A glycine, with no side chain to cover its backbone, lay in a helix at the binding site of this target, a glycosyl transferase family 28 C-terminal domain-containing protein from Pseudomonadota. The binder set against it was a 65-residue miniprotein with three helices. All structures and binding effects described here came from computation, not measurement.

Target sequence: MIFVAVGTQFPFDRMIEIIDQWAFERGVSDVVAQVGPSNFKSRAIKTYAYIDPLEFASFQRQAALLIGHAGMGTIIGALEMAKPLVIMPRLARFGEHRNDHQLATTQRFSNKPGIYVAKDKAEMFDLLDRRDELTGSGRDVSATATPQLLQALKDFIAKN

Starting binder: MKSIDDLSRKQLKTLLSSFFEVDVEDMSDDELKRKLREEAQYNGVSEKIIFIAAELIDEVAADNQ

Backbone model:
Amino acid sequence: MIFVAVGTQFPFDRMIEIIDQWAFERGVSDVVAQVGPSNFKSRAIKTYAYIDPLEFASFQRQAALLIGHAGMGTIIGALEMAKPLVIMPRLARFGEHRNDHQLATTQRFSNKPGIYVAKDKAEMFDLLDRRDELTGSGRDVSATATPQLLQALKDFIAKN
Amino acid sequence: MKSIDDLSRKQLKTLLSSFFEVDVEDMSDDELKRKLREEAQYNGVSEKIIFIAAELIDEVAADNQ
């Protein structure tokens, strides 16, 4: 199962449409997406505007792959769960964000284990076609954050 | 202290704006706390990670003085 989340504040229909087209063309049916306040009508994926917290956590646990916008909260959650995450940055030129901060976030995380970046449709299709090869960050023993996660937090906070 | 209720207004605003990209203008302390709990839940971020990040925020602020 693939779980897609764009947050609750803004739609991300460019990404959702790409994923829906991929699922339709490949005959994939096990995609669930939280699309936020969107009027998008899917052909193949199951969409929710809102998912209550217990159901959201259940989808995250069931998912073999997470897909999201390039927000730091989304990235931290996936790293903590040690699940593979594909991120696409929101872009200011499409009115998806005030600035290109998420693009910088993708650059920061492009080489981190468990995080995969798709900047456009072609890259998203390539990653999703290879979804069975995508792995999460290694699971460390822990009630403590992994060294990788701690360093990513320190670097992000220092930049901002 | 090990509760979101113990975070400072500065920590709450920084976490919400930087990590969860929430517009924090005009929010009361109670609204900030409630929103931070909500965003952590919807992103699968544990409260433990929230406290680590809050401590790092204070460390960075002190280093910049």
């Amino acid at each position: 199962m693939i779980f897609v989340a764009v947050g609750t504040q803004f739609p991300f229909d460019r990404m959702i449409e790409i994923i829906d087209q991929w699922a339709f063309e490949r005959g994939v049916s096990d995609v669930v997406a939280q699309v936020g306040p969107s009027n998008f009508k899917s052909r193949a994926i199951k969409t929710y505007a809102y998912i209550d917290p217990l159901e959201f956590a259940s989808f995250q646990r069931q998912a073999a792959l997470l897909i999201g916008h390039a927000g730091m909260g989304t990235i931290i959650g996936a790293l903590e769960m040690a699940k593979p995450l594909v991120i696409m940055p929101r872009l200011a030129r499409f009115g998806e964000h005030r600035n290109d901060h998420q693009l910088a976030t993708t650059q920061r995380f492009s080489n981190k284990p468990g995080i995969y970046v798709a900047k456009d449709k072609a890259e998203m299709f390539d990653l999703l076609d290879r979804r069975d090869e995508l792995t999460g960050s290694g699971r460390d023993v822990s009630a403590t954050a992994t060294p990788q996660l701690l360093q990513a937090l320190k670097d992000f906070i220092a930049k901002n | 202290m090990k509760s979101i209720d113990d975070l400072s207004r500065k920590q709450l605003k920084t976490l919400l704006s930087s990590f969860f990209e929430v517009d924090v203008e005009d929010m009361s302390d109670d609204e900030l706390k409630r929103k931070l709990r909500e965003e952590a839940q919807y992103n699968g971020v544990s409260e433990k990670i929230i406290f680590i990040a809050a401590e790092l925020i204070d460390e960075v602020a002190a280093d910049n003085q």

That glycine, target Gly73, initially shared a backbone hydrogen bond with binder Phe19 in helix 1. The binder's helix 2 reached target Pro53, Phe56 and Thr74, while helix 3 lay along the largely hydrophobic target stretch from Leu149 to Ala158. Each candidate introduced substitutions into the running best, beginning with this design.

## Candidate 1

With p.Phe19Ile + p.Ile57Val in place, the binder was predicted to outperform the starting design. The smaller Ile19 kept the bond to target Gly73 and the packing against Met72, Ile76 and Leu153, but gave up Phe156 and Ile157. Val57 still met target Ile157, and binder Asp63 gained a salt bridge to target Lys154. Both substitutions were carried forward, their separate contributions unknown.

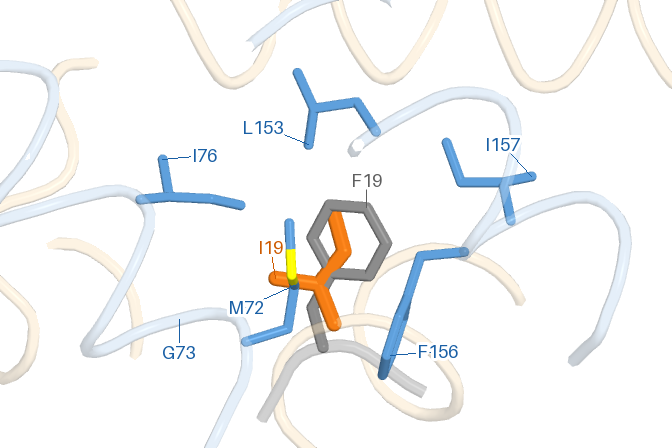
The p.Phe19Ile site, with the old side chain gray, the new one orange, and target residues including Met72, Gly73 and Leu153 blue. Throughout, dashed lines are the polar contacts of just the one model drawn; some don't hold up in repeat predictions, and the text doesn't count them.

## Candidate 2

With p.Glu21Ser + p.Val22Trp + p.Glu59Asp, modelled association seemed to deteriorate. In the binder's loop, Ser21 lost glutamate's hydrogen bonds to target Gln9 and Gln102, although Trp22 settled against Gln9. In helix 3, the shorter Asp59 lost a salt bridge to target Lys154. The polar losses may have outweighed the new packing, and the set was dropped.

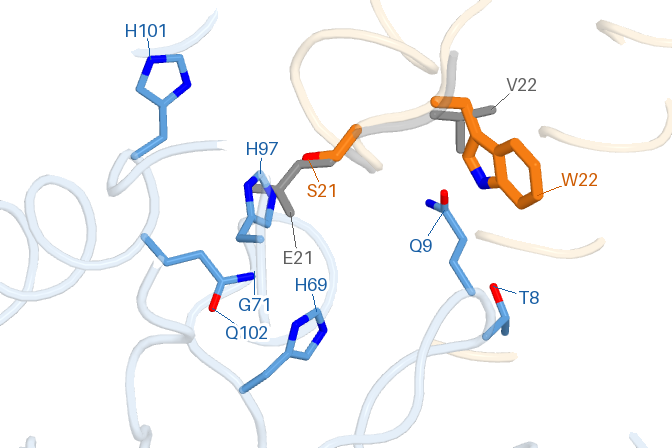
Substitutions p.Glu21Ser + p.Val22Trp near target Gln9, His97 and Gln102.

## Candidate 3

Predicted binding after p.Lys35Pro + p.Leu56Phe was much weaker, and the binder could not be placed reliably. Lys35 had only grazed target Thr8, but proline lacks the backbone amide hydrogen a helix uses and may have disrupted helix 2. Phenylalanine may also have crowded target Leu153 and Lys154, where Leu56 had fitted.

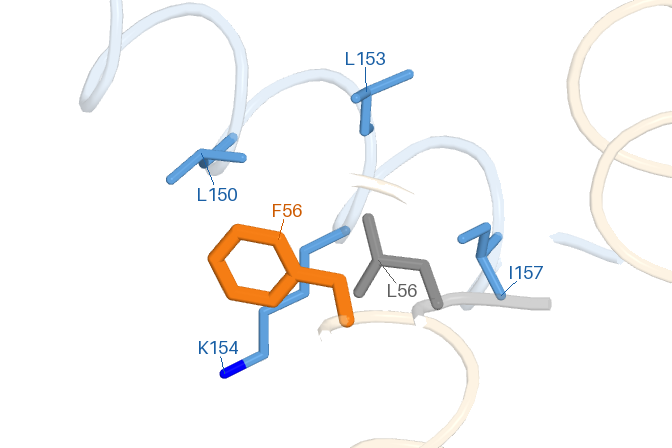
Substitution p.Leu56Phe beside target Leu150, Leu153, Lys154 and Ile157.

## Candidate 4

The p.Lys13Arg variant was computed to bind about as tightly as the running best. Neither positively charged side chain made lasting contact with the target from helix 1. Binder Glu39 lost its hydrogen bond to target Thr8 at no evident cost, and Lys13 was retained.

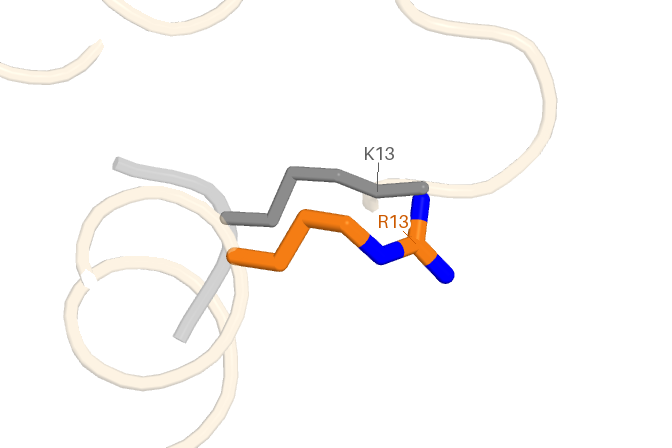
Substitution p.Lys13Arg, with no target residue near enough to draw.

## Candidate 5

Placed in the running best, p.Phe20Leu + p.Glu39Phe + p.Ile52Asp shifted predicted binding sharply for the worse. Phe20 had covered target Gly73, Glu39 had hydrogen-bonded to target Thr8, and Ile52 had brushed target Ala145 and Leu150. No dependable arrangement emerged, so the loss of the ring over glycine and a new charge beside nonpolar residues remained only possible causes.

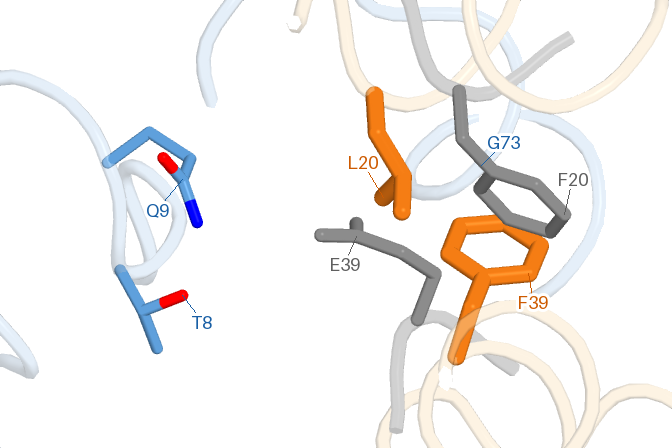
Substitutions p.Phe20Leu + p.Glu39Phe near target Thr8, Gln9 and Gly73.

## Candidate 6

With p.Phe20Tyr + p.Glu21Thr, the binder was predicted to fall far below the running best. Its position on the target became uncertain. Tyrosine's added hydroxyl may have fitted poorly near target Gly73, while threonine was probably too short to replace Glu21's hydrogen bond to target Gln102.

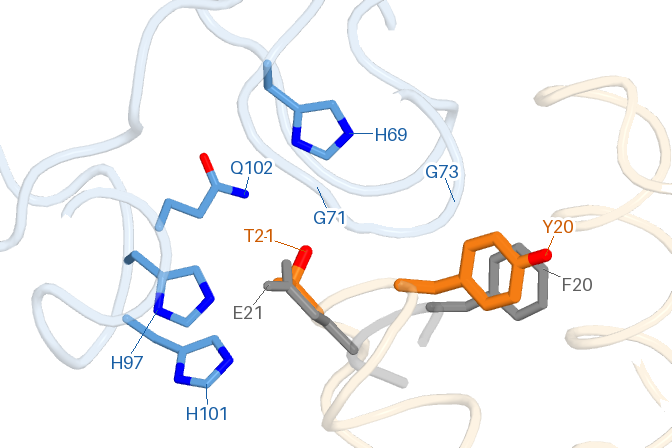
Substitutions p.Phe20Tyr + p.Glu21Thr near target Gly73, His97 and Gln102.

## Candidate 7

With p.Tyr42Arg + p.Lys48Glu, computed association seemed to deteriorate severely, leaving no trustworthy structure. From helix 2, Tyr42 had packed against target Thr8, Pro53 and Phe56 and hydrogen-bonded to Tyr50 and the Ile51 backbone. Flexible, charged arginine was probably a poor replacement for that ring. Lys48 had lacked stable contacts, though its charge reversal could have contributed.

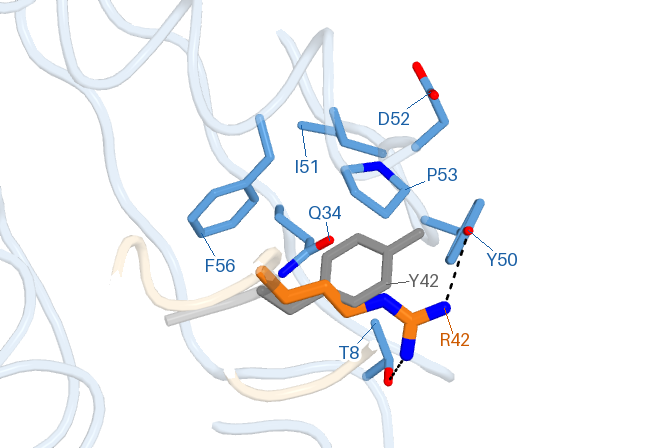
Substitution p.Tyr42Arg among target Tyr50, Ile51, Pro53 and Phe56.

## Candidate 8

Predicted binding after p.Ile52Ala was stronger, and the substitution was kept. Ile52, in helix 3, had only skimmed target Ala145 and Leu150, and alanine still skimmed Leu150. The contacts did not explain the gain, although alanine's greater preference for helices may have helped.

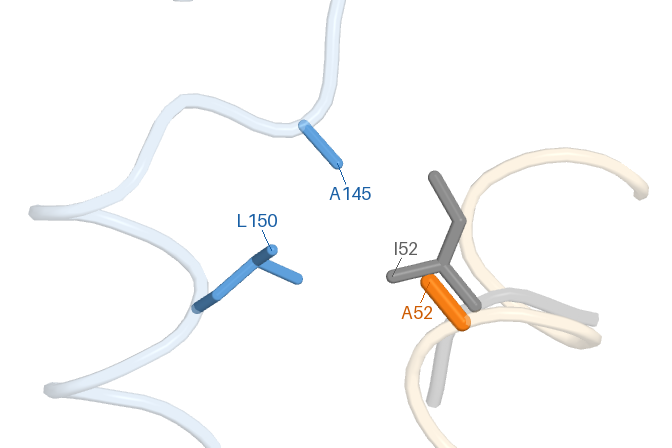
Substitution p.Ile52Ala beside target Ala145 and Leu150.

## Candidate 9

The p.Gln41Leu variant was modelled as binding more tightly than the running best, and replaced it. Both side chains rested on target Pro53 from helix 2, but leucine plausibly suited that nonpolar ring better than an amide did. The gain came even though binder Tyr42 lost its hydrogen bond and packing with target Tyr50.

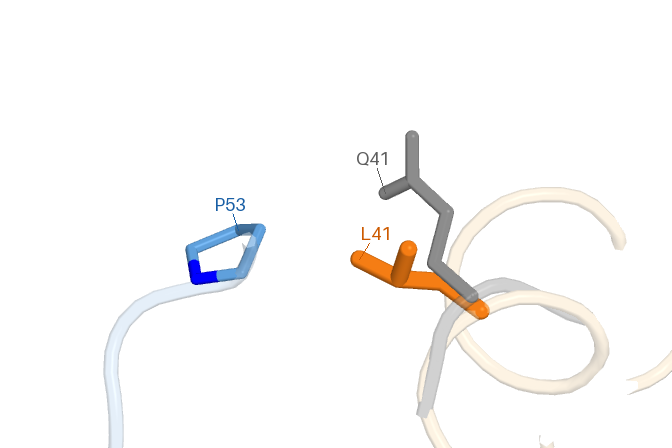
Substitution p.Gln41Leu beside target Pro53.

## Candidate 10

Introducing p.Glu21Asn + p.Tyr42His + p.Asn43Gln shifted expected binding very unfavorably. Glu21 had hydrogen-bonded to target His97 and Gln102, Tyr42 to the target's Ile51 backbone, and Asn43 to both backbone and side chain of target Thr74. The replacements stayed polar but changed in reach, to which hydrogen bonds are sensitive. Without a reliable complex, the cause stayed unresolved.

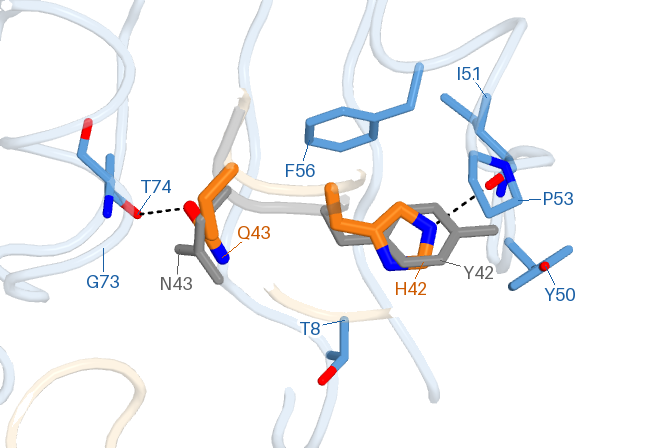
Substitutions p.Tyr42His + p.Asn43Gln near target Ile51, Phe56, Gly73 and Thr74.

## Candidate 11

With p.Ser18Val + p.Ile49Phe + p.Ala53Gly in place, the binder outperformed the running best in the predictions. Ser18 had met only target Asn160, whereas Val18 also reached Met72, Phe156 and Ile157. In helix 3, Phe49 exchanged isoleucine's contacts with target Glu80 and Ala145 for Ile76, Leu149, Leu150 and Leu153. Binder position 53 remained marginal. Fuller coverage of hydrophobic surface probably helped, and all three substitutions were carried forward.

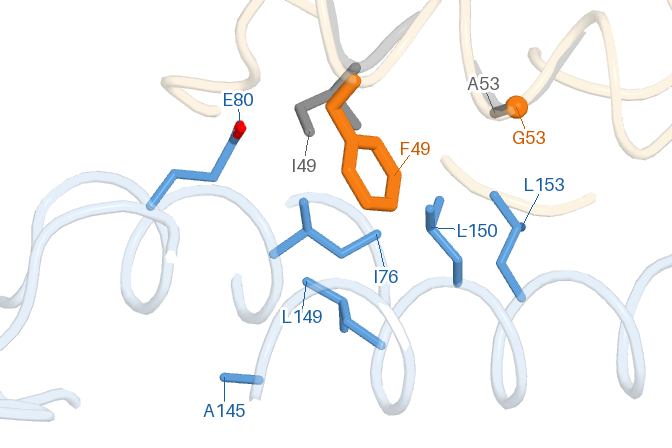
Substitutions p.Ile49Phe + p.Ala53Gly near target Ile76, Leu149, Leu150 and Leu153.

## Candidate 12

With p.Phe49Ser, modelled association seemed to worsen. Serine formed hydrogen bonds to target Glu80 and Thr146 but abandoned the cluster of Ile76, Leu149, Leu150 and Leu153. This lone substitution isolated the value of binder Phe49, suggesting that burying nonpolar surface was worth more here than polar bonds that water could also supply.

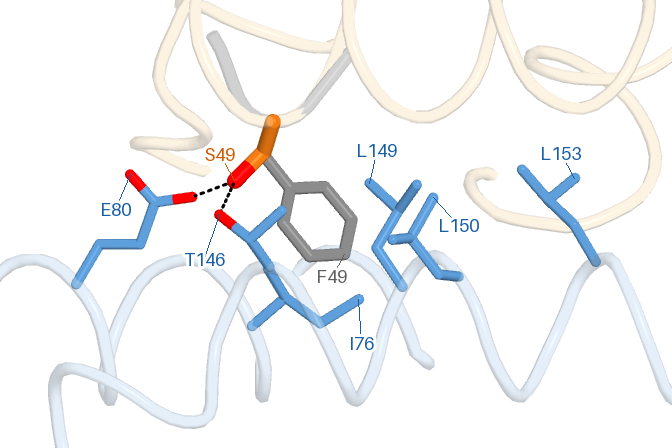
Substitution p.Phe49Ser near target Ile76, Glu80, Thr146 and Leu149.

## Candidate 13

Computed binding after p.Glu39Ala + p.Asn43Met + p.Ser46His was far weaker. Met43 lay against target Gly73 and Thr74 without asparagine's hydrogen bonds. Ala39 lost the bond to target Thr8, and His46, in the binder's loop, merely brushed target Glu80, which serine had bonded through backbone and side chain. Packing apparently could not offset these combined polar losses.

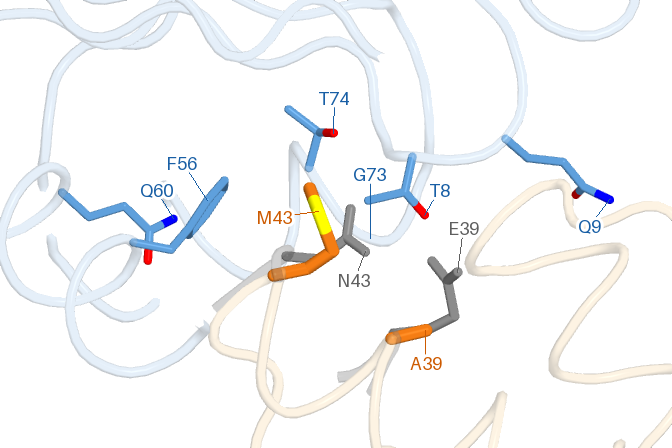
Substitutions p.Glu39Ala + p.Asn43Met near target Thr8, Gly73 and Thr74.

## Candidate 14

The p.Leu41Gln + p.Val60Ile variant was predicted to bind less tightly than the running best. Gln41 still met target Pro53 but reversed an earlier gain. Ile60 kept target Lys154 and Ile157 while losing Ala158, and binder Glu59 and Asp63 lost their salt bridges to Lys154. Either substitution could have carried the cost.

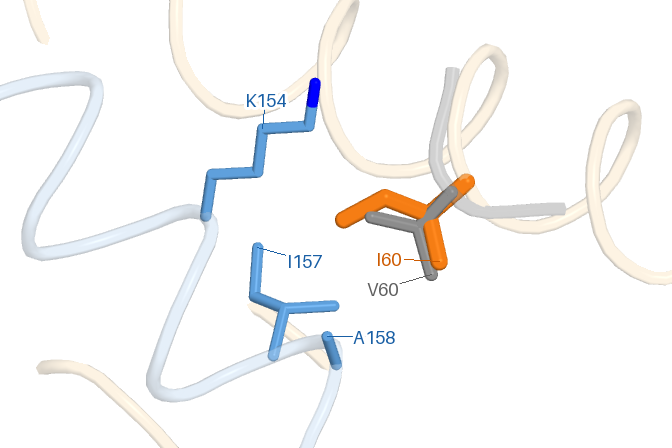
Substitution p.Val60Ile beside target Lys154, Ile157 and Ala158.

## Candidate 15

Added to the running best, p.Ile19Phe + p.Asp23Ser + p.Phe49Trp caused a large unfavorable shift in predicted binding. Trp49 kept phenylalanine's partners and added target Glu80 and Thr144. Phe19 traded target Leu153 for Ile76 and Ile157, while binder position 23 stayed peripheral. The contacts offered no clear explanation, though two enlarged side chains meeting at target Ile76 may have crowded each other.

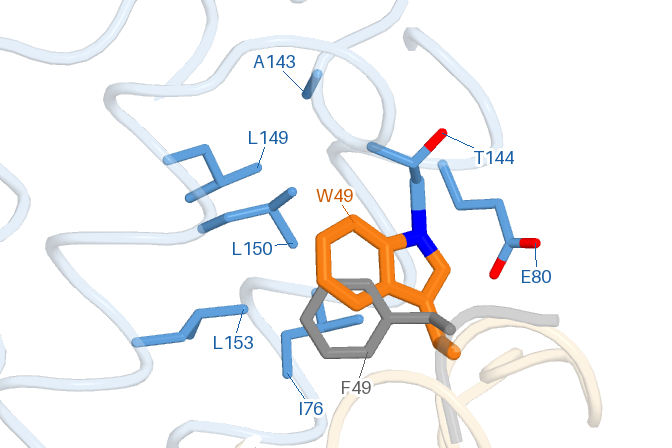
Substitution p.Phe49Trp among target Ile76, Glu80, Thr144 and Leu153.

## Candidate 16

With p.Glu21Asp + p.Val57Ile + p.Glu59Met, the binder was expected to underperform the running best by a wide margin. The shorter Asp21 bonded to target His97 but no longer to Gln102, and neutral Met59 lost the salt bridge to target Lys154. Ile57 pressed closer to target Ile157, while binder Val18 lost that contact. Both the polar losses and the rearranged packing may have mattered.

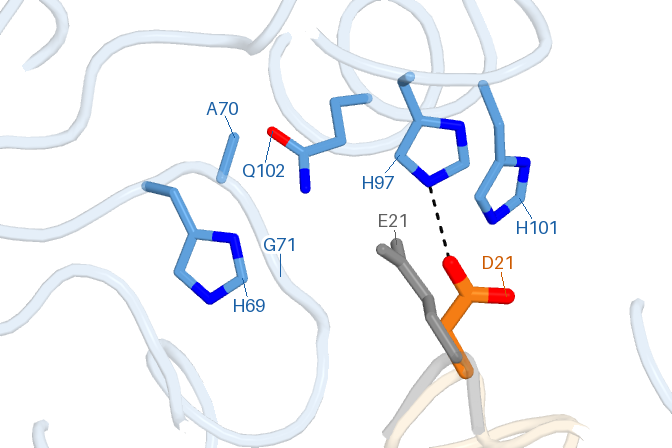
Substitution p.Glu21Asp near target His97 and Gln102.

## Candidate 17

With p.Leu41Ile + p.Phe49Leu, computed association seemed to decline. Ile41 stayed on target Pro53, but Leu49 reached only target Ile76 and Glu80, leaving Leu149, Leu150 and Leu153. Hydrophobic character alone was apparently insufficient at binder position 49, although the change at 41 could have shared responsibility.

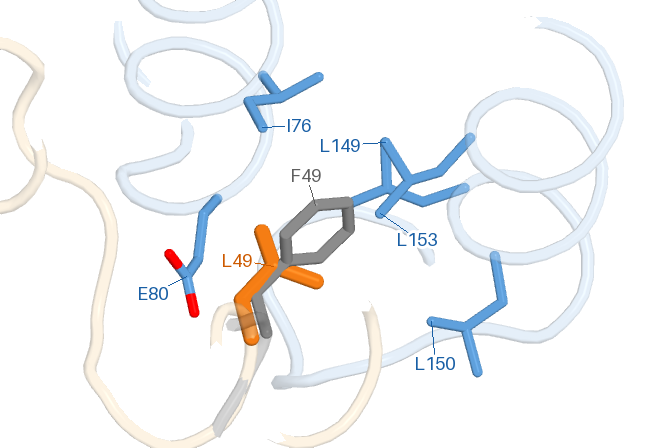
Substitution p.Phe49Leu near target Ile76, Glu80, Leu149, Leu150 and Leu153.

## Candidate 18

Predicted binding after p.Met1Pro + p.Ile19Leu + p.Asn64Gln was stronger, and all three were kept. Leu19 preserved the contacts with target Met72, Gly73 and Leu153, while Pro1 made no lasting contact. The longer Gln64 gained a hydrogen bond to the backbone of target Ala158. That bond or leucine's suitability for helices may have helped, but neither was tested alone.

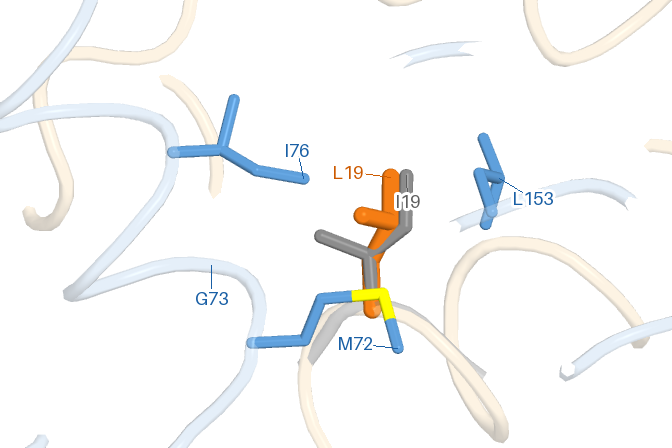
Substitution p.Ile19Leu beside target Met72, Gly73, Ile76 and Leu153.

## Candidate 19

The p.Tyr42Arg + p.Gly53Ser + p.Leu56Tyr variant was computed to bind far less tightly than the running best. Arg42 hydrogen-bonded to target Gln34 and the Ile51 backbone but lost the packing against Pro53 and Phe56. Tyr56 shifted from target Leu153 and Lys154 toward Thr146 and Leu149, and Ser53 made only glancing contact. Helix 1 contacts changed too, suggesting that the added bulk had displaced the binder.

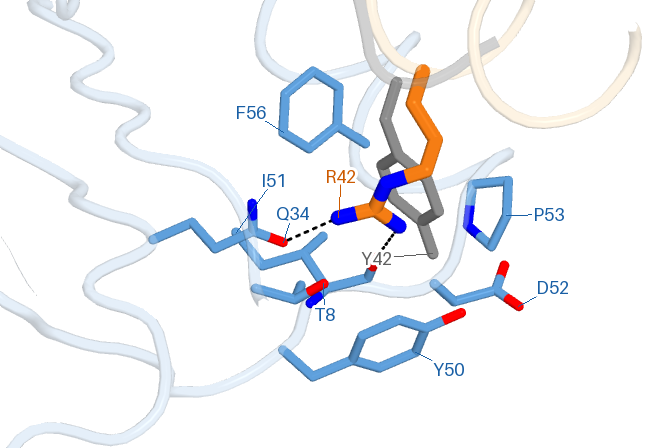
Substitution p.Tyr42Arg near target Gln34, Ile51, Pro53 and Phe56.

## The resulting design

Candidate 18 was the overall best, with far better predicted binding than the start.

Final binder: PKSIDDLSRKQLKTLLSVLFEVDVEDMSDDELKRKLREEALYNGVSEKFIFAGAELVDEVAADQQ

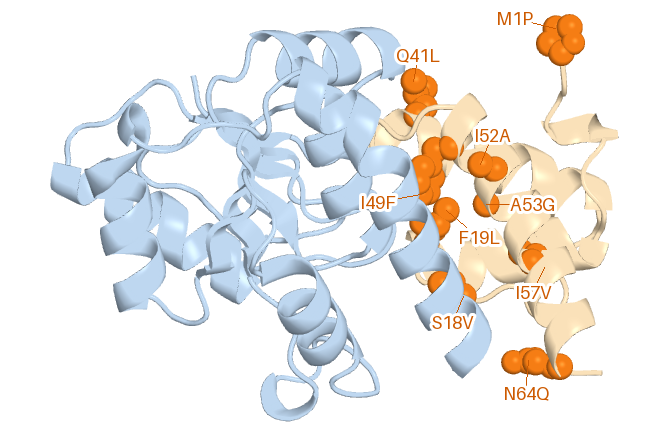
The final complex, with the target pale blue, the binder pale orange and side chains differing from the start as orange spheres.

The predictions favored closely fitted hydrophobic coverage of target Met72, Ile76 and the Leu149 to Ile157 stretch. The best binder supplied this through Phe49, supported by Val18, Leu19, Leu56 and Val60. Single substitutions supported phenylalanine over serine at binder position 49, a small alanine at 52, and leucine at 41 against target Pro53.

The favored designs also kept binder Phe20 over target Gly73 and binder Tyr42 against target Pro53 and Phe56. Their polar links ran from binder Glu21 to target His97 and Gln102, Asn43 to target Thr74, Ser46 to target Glu80, and Glu59 and Asp63 to target Lys154. On the less certain evidence of combined substitutions, the predictions argued against shortening or removing the polar groups at binder positions 21, 43, 46 and 59, replacing Tyr42, putting proline within helix 2, or using larger aromatic side chains at 19, 49 and 56.